# Mutating a nanobody against a HicA family toxin

The target was a bacterial HicA family protein, the toxin of a toxin–antitoxin addiction module. The binder was a 125-residue nanobody.

Target sequence: MKMISGKALCKILERNGWKLKRITGSHHIYTKEGVDAILCVPVYSNRDLPKGTLKSIMKDAELTEKDLEQ

Starting nanobody: DVQLVESGGGLVQPGGSLRLSCAASGRTVSDYTTGWFRQAPGKEREFVVAILRNGIALDAVSLEGRFTISRDNAKNTVYLQINSLRPEDTAVYYCASVDDGGGGSVRVYRGEYYWGQGTLVTVSS

Folding the sequences together gives this model.
Amino acid sequence: MKMISGKALCKILERNGWKLKRITGSHHIYTKEGVDAILCVPVYSNRDLPKGTLKSIMKDAELTEKDLEQ
Amino acid sequence: DVQLVESGGGLVQPGGSLRLSCAASGRTVSDYTTGWFRQAPGKEREFVVAILRNGIALDAVSLEGRFTISRDNAKNTVYLQINSLRPEDTAVYYCASVDDGGGGSVRVYRGEYYWGQGTLVTVSS
Repeated sequence: MKMISGKALCKILERNGWKLKRITGSHHIYTKEGVDAILCVPVYSNRDLPKGTLKSIMKDAELTEKDLEQ
Repeated sequence: DVQLVESGGGLVQPGGSLRLSCAASGRTVSDYTTGWFRQAPGKEREFVVAILRNGIALDAVSLEGRFTISRDNAKNTVYLQINSLRPEDTAVYYCASVDDGGGGSVRVYRGEYYWGQGTLVTVSS
């Protein structure tokens, strides 16, 4: 699985219909209409997300490794 | 075994405040996502607020910031402060705990939560 930054993940989420609701410190909070999850994406410059955090967000956002490409 | 015991519910007047407590055992509250849900009579259980293991609070935007979560690691307890109480806040409030493997999200209605028994908050004029 390709590792990506929180910043990159935010762009992918927005491309997939997630809306930025607010930013709390270094954490970007996303919701999507009709989806029962609230996502908290840590954004620290271009630092890659911890693997566990990335996998957890992908599961709740219903993203696949294919969605991370481009 | 995981046990969550809520307390602090009761009858209050509109405009009042309450602080609910959720005493946890079998899990260390700083290692899990802990949150509060509520269920009014005849309605589905709804998300109120959660505190992730990293300390970030996630709340339901529709509640206008009247609900504040905090965590006391020494007492292994999570609190919900409810301010400016309204009659529509009348509900059974449930503490819930989930291991989400990294704390990057909260599933509002379909999470694999351990649930407390609930504490009733009644707001009447």

The site comprised a β-sheet surface including R22, H27, I29 and the I38–P42 strand, the loop holding D36 and A37, and a helix carrying T53, S56, I57 and D60. In the starting model, the nanobody's CDR2 covered the sheet, while CDR3 paired backbone to backbone with target C40, I38 and D36. Residues are numbered sequentially along each chain, without an antibody numbering scheme.

All structures and outcomes here were computed, and none was tested experimentally. Each variant was compared with the parent sequence, meaning the best design up to that point.

## S to D at position 105

Changing S to D at position 105 in CDR3 was predicted to be damaging. The serine had rested against target L39 and hydrogen-bonded to target D60. The variant could not be placed reliably, but setting one carboxylate beside another probably replaced a hydrogen bond with repulsion.

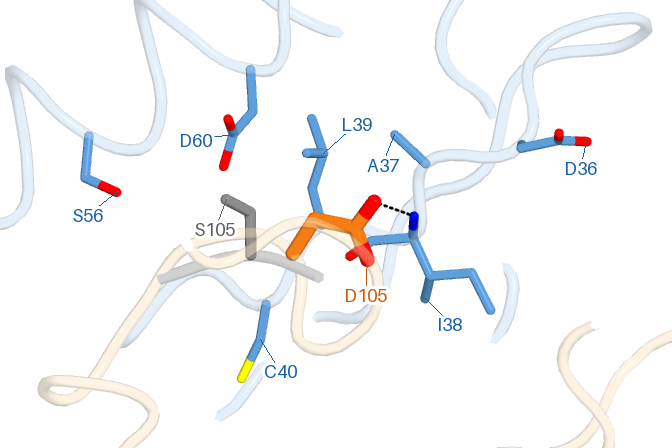
S to D at position 105 near target L39 and D60, with the old side chain gray, the new one orange and target residues blue. Here and below, any dashes link polar atoms that lie close in one sampled model; only those that persist from model to model count as bonds in the text.

## S to I at position 105

The mutation of S to I at position 105 also underperformed in silico, and its binding mode was uncertain. Isoleucine might have suited target L39, but it is bulkier than serine and has no hydroxyl for D60. Removing the charge was evidently not enough, suggesting a need for a small hydrogen-bond donor.

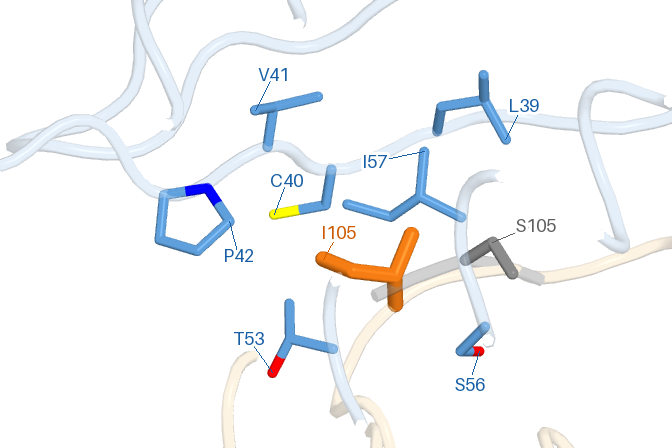
S to I at position 105, with target L39, C40, S56 and I57.

## G to K at position 102, S to N at 105 and R to M at 110

This CDR3 variant combined G to K at position 102, S to N at position 105 and R to M at position 110, and was predicted to bind worse. G102 had only grazed target T53, and R110 target E62, whereas S105 had held the hydrogen bond to D60. Losing serine again is a plausible cause, but three mutations and no dependable model leave that open.

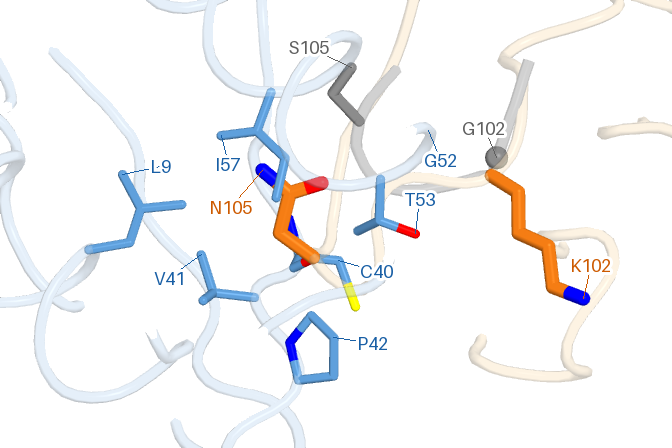
S to N at position 105 and G to K at position 102, overlaid on the parent's pose near target C40, P42, T53 and I57.

## V to L at position 108

Replacing V with L at position 108 was predicted to be tolerated, with no real gain. Both side chains lay against target D36 and I38. Valine had paired backbone to backbone with D36, and leucine still made a backbone hydrogen bond to that residue, so the extra carbon seemed to matter little. The parent sequence was kept.

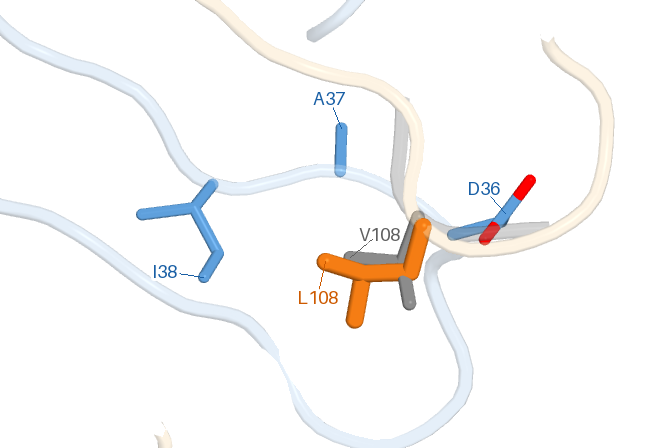
V to L at position 108, beside target D36, A37 and I38.

## V to Q at position 106

V to Q at position 106 was predicted to destabilize the complex. The nanobody's V106 had paired with the backbone of target I38, in the middle of the CDR3 strand. No trustworthy arrangement emerged for glutamine. Valine's β-branched side chain favors an extended backbone, and a flexible polar one may have supported the pairing less well.

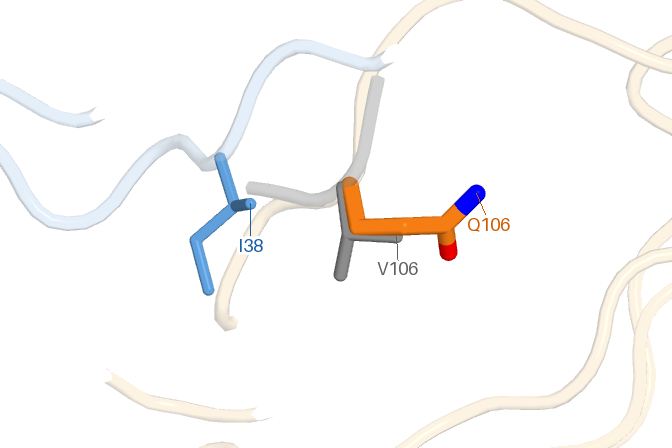
V to Q at position 106, opposite target I38.

## L to A at position 52, G to S at 102 and R to N at 107

Together, L to A at position 52, G to S at position 102 and R to N at position 107 underperformed in silico. In the parent sequence, L52 in CDR2 touched target C40, G102 brushed T53, and R107 formed a salt bridge with D60. The variant, whose placement was unresolved, gave up both hydrophobic bulk and a positive charge, and their effects could not be separated.

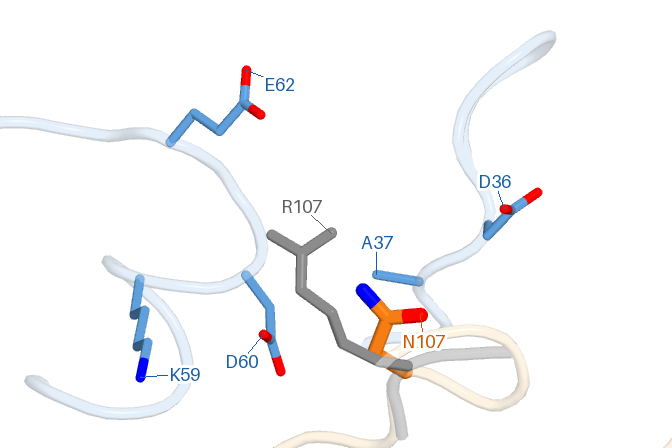
R to N at position 107, with target D36, A37, K59, D60 and E62.

## L to V at position 58

Shortening L to V at position 58 in CDR2 was predicted to be roughly neutral. Leucine had covered a hydrophobic patch formed by target I29, I38 and C40. Valine preserves that chemistry, but the model was too uncertain to show whether it kept the contacts. Leucine stayed.

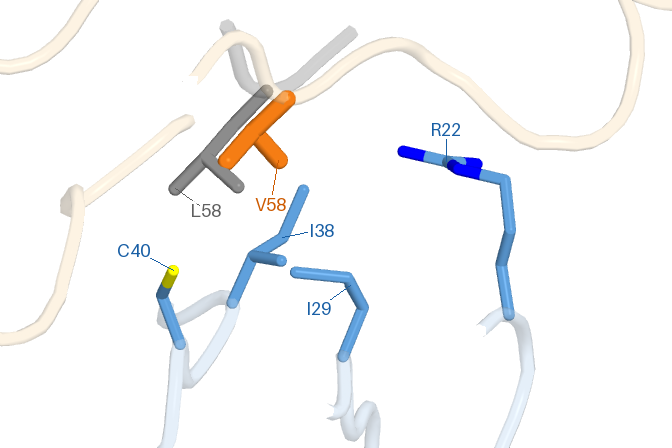
L to V at position 58, facing target R22, I29, I38 and C40.

## G to W at position 104

The variant with G to W at position 104 was predicted to bind better and became the parent sequence. Glycine had offered only a backbone hydrogen bond to target C40. Tryptophan kept it and laid its ring against C40, P42, T53 and I57, apparently filling a largely hydrophobic space between strand and helix.

Elsewhere, the nanobody's V106 gained side-chain contact with target I38, and V108 gained a backbone hydrogen bond to D36. In CDR2, L52 lost its contact with C40 and N54 its hydrogen bond to H27, costs that the new packing presumably outweighed.

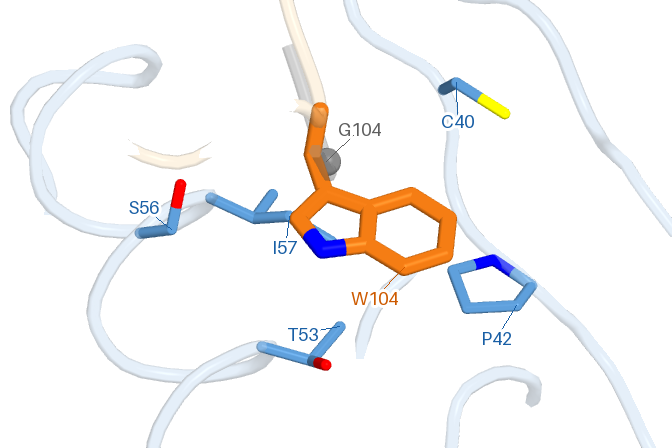
G to W at position 104, among target C40, P42, T53, S56 and I57.

## G to L at position 102, V to S at 108 and R to I at 110

Combining G to L at position 102, V to S at position 108 and R to I at position 110 was predicted to be severely damaging. G102 had been marginally in touch with target S56, V108 had lain against D36 and I38, and R110 in this parent formed a salt bridge with D36. The variant had no well-defined binding mode. Weakening two neighbors of D36 may have loosened this end of CDR3, though replacing the flexible glycine could also have contributed.

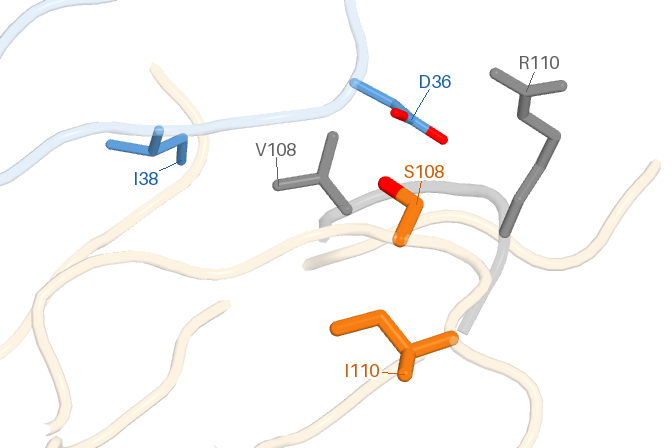
V to S at position 108 and R to I at position 110, near target D36 and I38.

## R to E at position 107

Reversing the charge with R to E at position 107 was predicted to destabilize the complex strongly. Arginine had leaned on target D36 and formed a salt bridge with D60. Although the new contacts could not be established, glutamate would face two acidic residues, making repulsion the likely explanation.

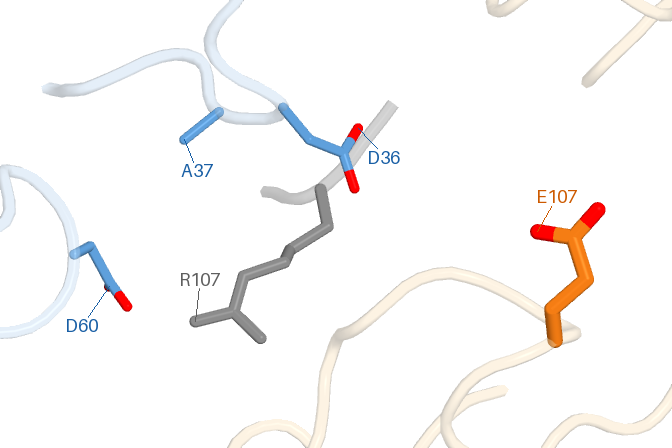
R to E at position 107, superimposed on the parent's pose with target D36, A37 and D60.

## R to K at position 107

R to K at position 107 was predicted to be tolerated and was not carried forward. Lysine only skimmed target D36, A37 and D60, without arginine's salt bridge. Taken with the glutamate result, this suggested that charge complementarity mattered more than a particular ion pair.

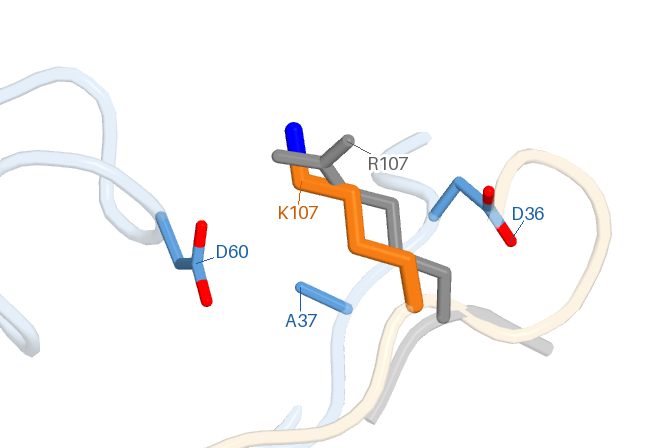
R to K at position 107, beside target D36, A37 and D60.

## Y to W at position 109

With Y to W at position 109, the nanobody was predicted to bind worse. Tyrosine had sat against target D36 and made a backbone hydrogen bond to it. The larger indole may have fitted poorly beside that loop, but the model was not reliable enough to confirm a clash.

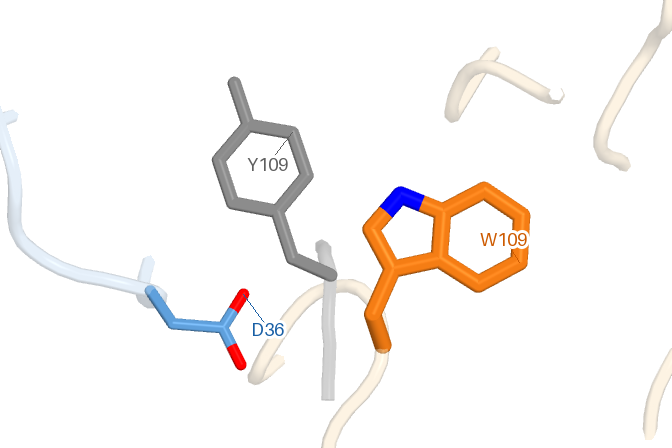
Y to W at position 109, placed on the parent's pose next to target D36.

## R to K at position 110

Exchanging R for K at position 110 made no appreciable difference in silico, so the parent sequence stood. Lysine retained the contact and backbone hydrogen bond with target D36. The salt bridge disappeared, as did the packing of the nanobody's Y109 against D36, so neither seemed essential.

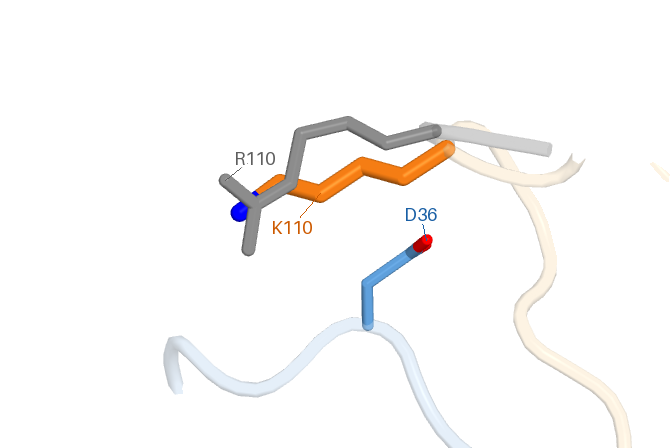
R to K at position 110, alongside target D36.

## V to Y at position 106

V to Y at position 106 underperformed by a wide margin in silico. In this parent, valine met target I38 through both backbone and side chain. The variant's position on the target was uncertain, but a large aromatic ring could well have crowded the paired strands.

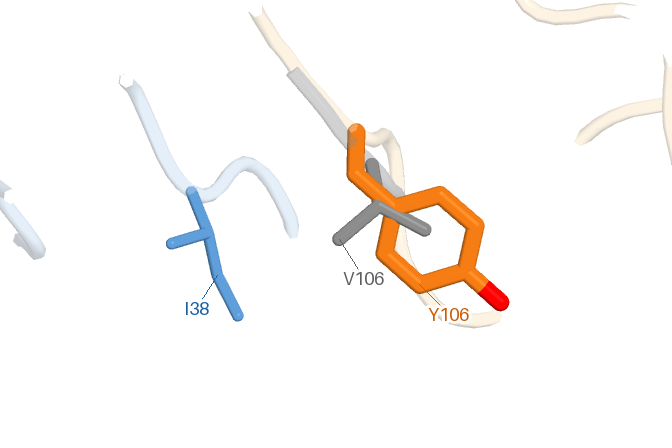
V to Y at position 106, next to target I38.

## V to A at position 106

Trimming V to A at position 106 was predicted to be damaging, though less so than tyrosine. Again there was no dependable complex to inspect. Alanine offers less surface to target I38 and has a weaker strand preference, so valine's shape probably mattered beyond simply being small.

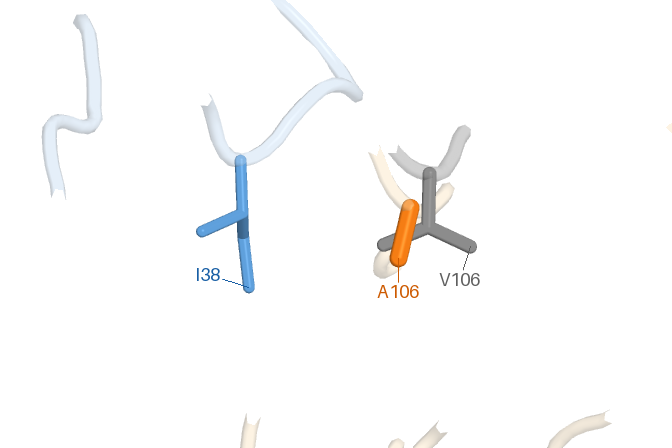
V to A at position 106, across from target I38.

## G to Q at position 103

The mutation of G to Q at position 103 was predicted to destabilize the complex. Glycine had just reached target S56, and glutamine made no persistent contact. The contacts do not explain the loss; perhaps the loop needed glycine's flexibility next to W104.

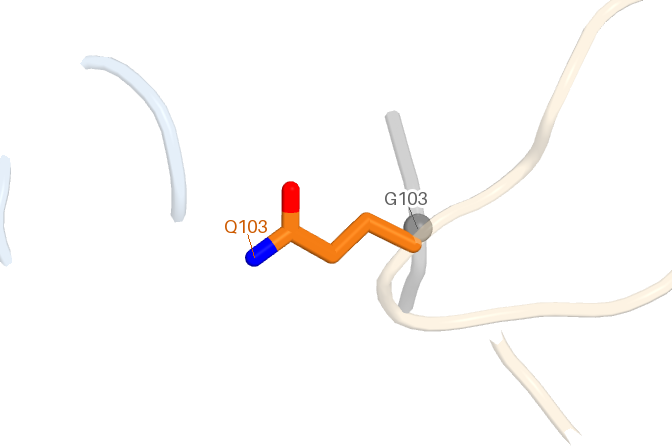
G to Q at position 103, with no target residue near enough to be shown.

## Y to W at position 113

Y to W at position 113 in CDR3 was predicted to be advantageous and was adopted into the parent sequence. Neither aromatic residue touched the target consistently. Elsewhere, the nanobody's A57 gained a backbone hydrogen bond to target R22 and V108 regained backbone pairing with D36, while V106 lost its side-chain contact with I38. An indirect effect on loop conformation is possible, but the contacts do not establish a cause.

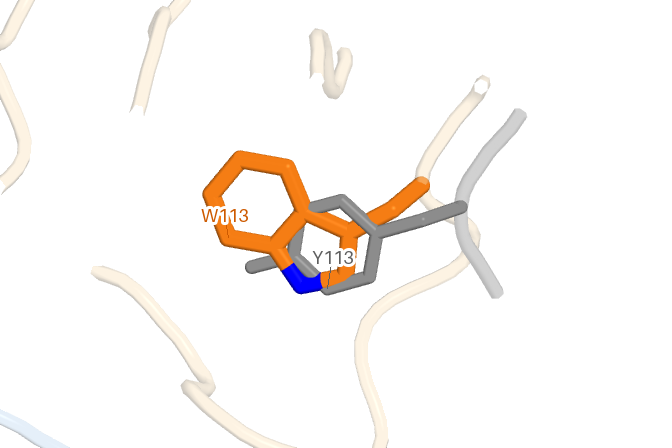
Y to W at position 113, with no target residue within drawing range.

## D to S at position 59, V to P at 108 and R to K at 110

The variant carrying D to S at position 59, V to P at position 108 and R to K at position 110 greatly outperformed the parent sequence in silico, and all three mutations were kept. In CDR2, D59's salt bridge with target R22 gave way to a glancing serine contact with I38. Proline lay against target D36, giving up valine's backbone hydrogen bonds and its contact with I38. K110 kept its backbone hydrogen bond and packing with D36, but not the salt bridge.

Meanwhile, the nanobody's V106 recovered its packing with I38, R107 settled against D36 and A37, and V61 lost contact with K21. Proline may have stiffened CDR3 in a favorable shape. The lysine mutation alone had been neutral in an earlier parent, but neither of the others was isolated, so the credit belongs to the combination.

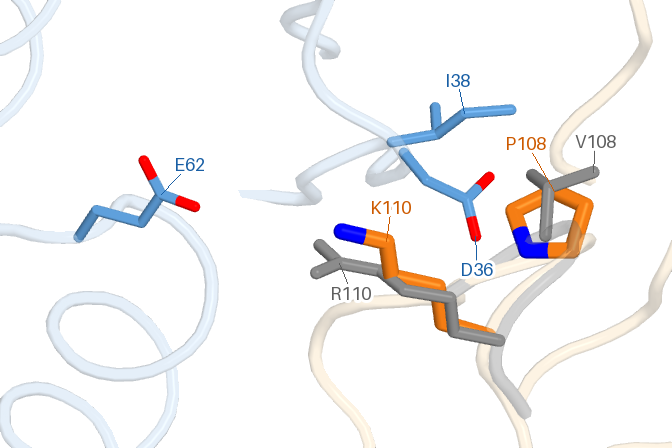
V to P at position 108 and R to K at position 110, with target D36, I38 and E62.

## V to R at position 106

Introducing V to R at position 106 was predicted to be highly damaging. Valine had again been both paired with and packed against target I38, and the arginine variant could not be positioned with confidence. Despite the acidic residues nearby, a long charged side chain probably suited this hydrophobic strand position poorly.

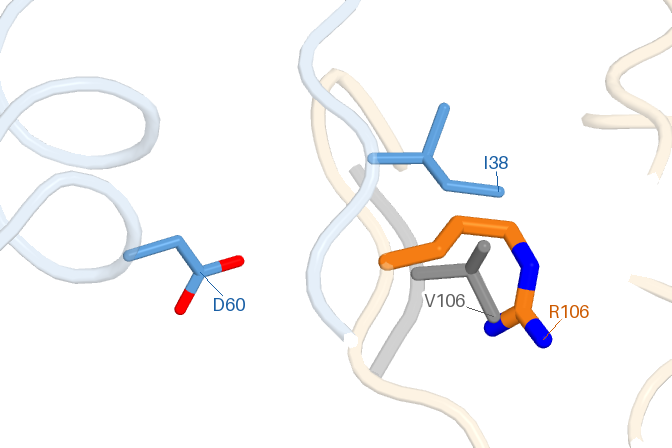
V to R at position 106, near target I38 and D60.

## The final design

The best design carried S59, W104, P108, K110 and W113. It was predicted to bind far better than the starting nanobody, with a confidently modelled interface.

Final sequence: DVQLVESGGGLVQPGGSLRLSCAASGRTVSDYTTGWFRQAPGKEREFVVAILRNGIALSAVSLEGRFTISRDNAKNTVYLQINSLRPEDTAVYYCASVDDGGGWSVRPYKGEWYWGQGTLVTVSS

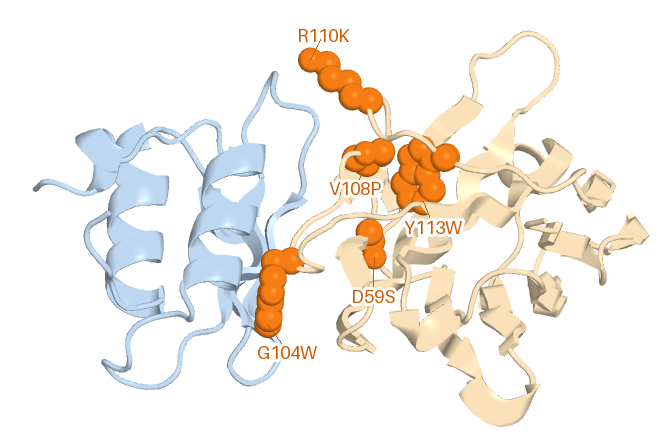
The final complex, with the target pale blue, the nanobody pale orange and the mutated side chains as orange spheres.

## What the predictions favor against this target

The predictions favor a CDR3 that pairs with the target's I38–C40 strand. Position 104 benefits from tryptophan, which reaches P42, T53 and I57 and, in the final model, hydrogen-bonds to T53. Position 105 prefers serine, with its hydroxyl toward D60. Position 106 wants compact, β-branched valine against I38; alanine, glutamine, tyrosine and arginine all fared worse.

Near target D36 and D60, the models favor R or K at binder position 107 and accept either at 110, without requiring their salt bridges. Position 108 accommodates valine or leucine, and proline in the best combination. On the sheet, binder F47, L52, I56 and L58 cover target H27, I29, I38 and C40, while framework E64 pairs with R22. Tryptophan at 113 is favored despite making no steady contact.

The changes to avoid are acidic residues at 105 or 107, added bulk at 105, 106 or 109, and glutamine in place of the glycine at 103.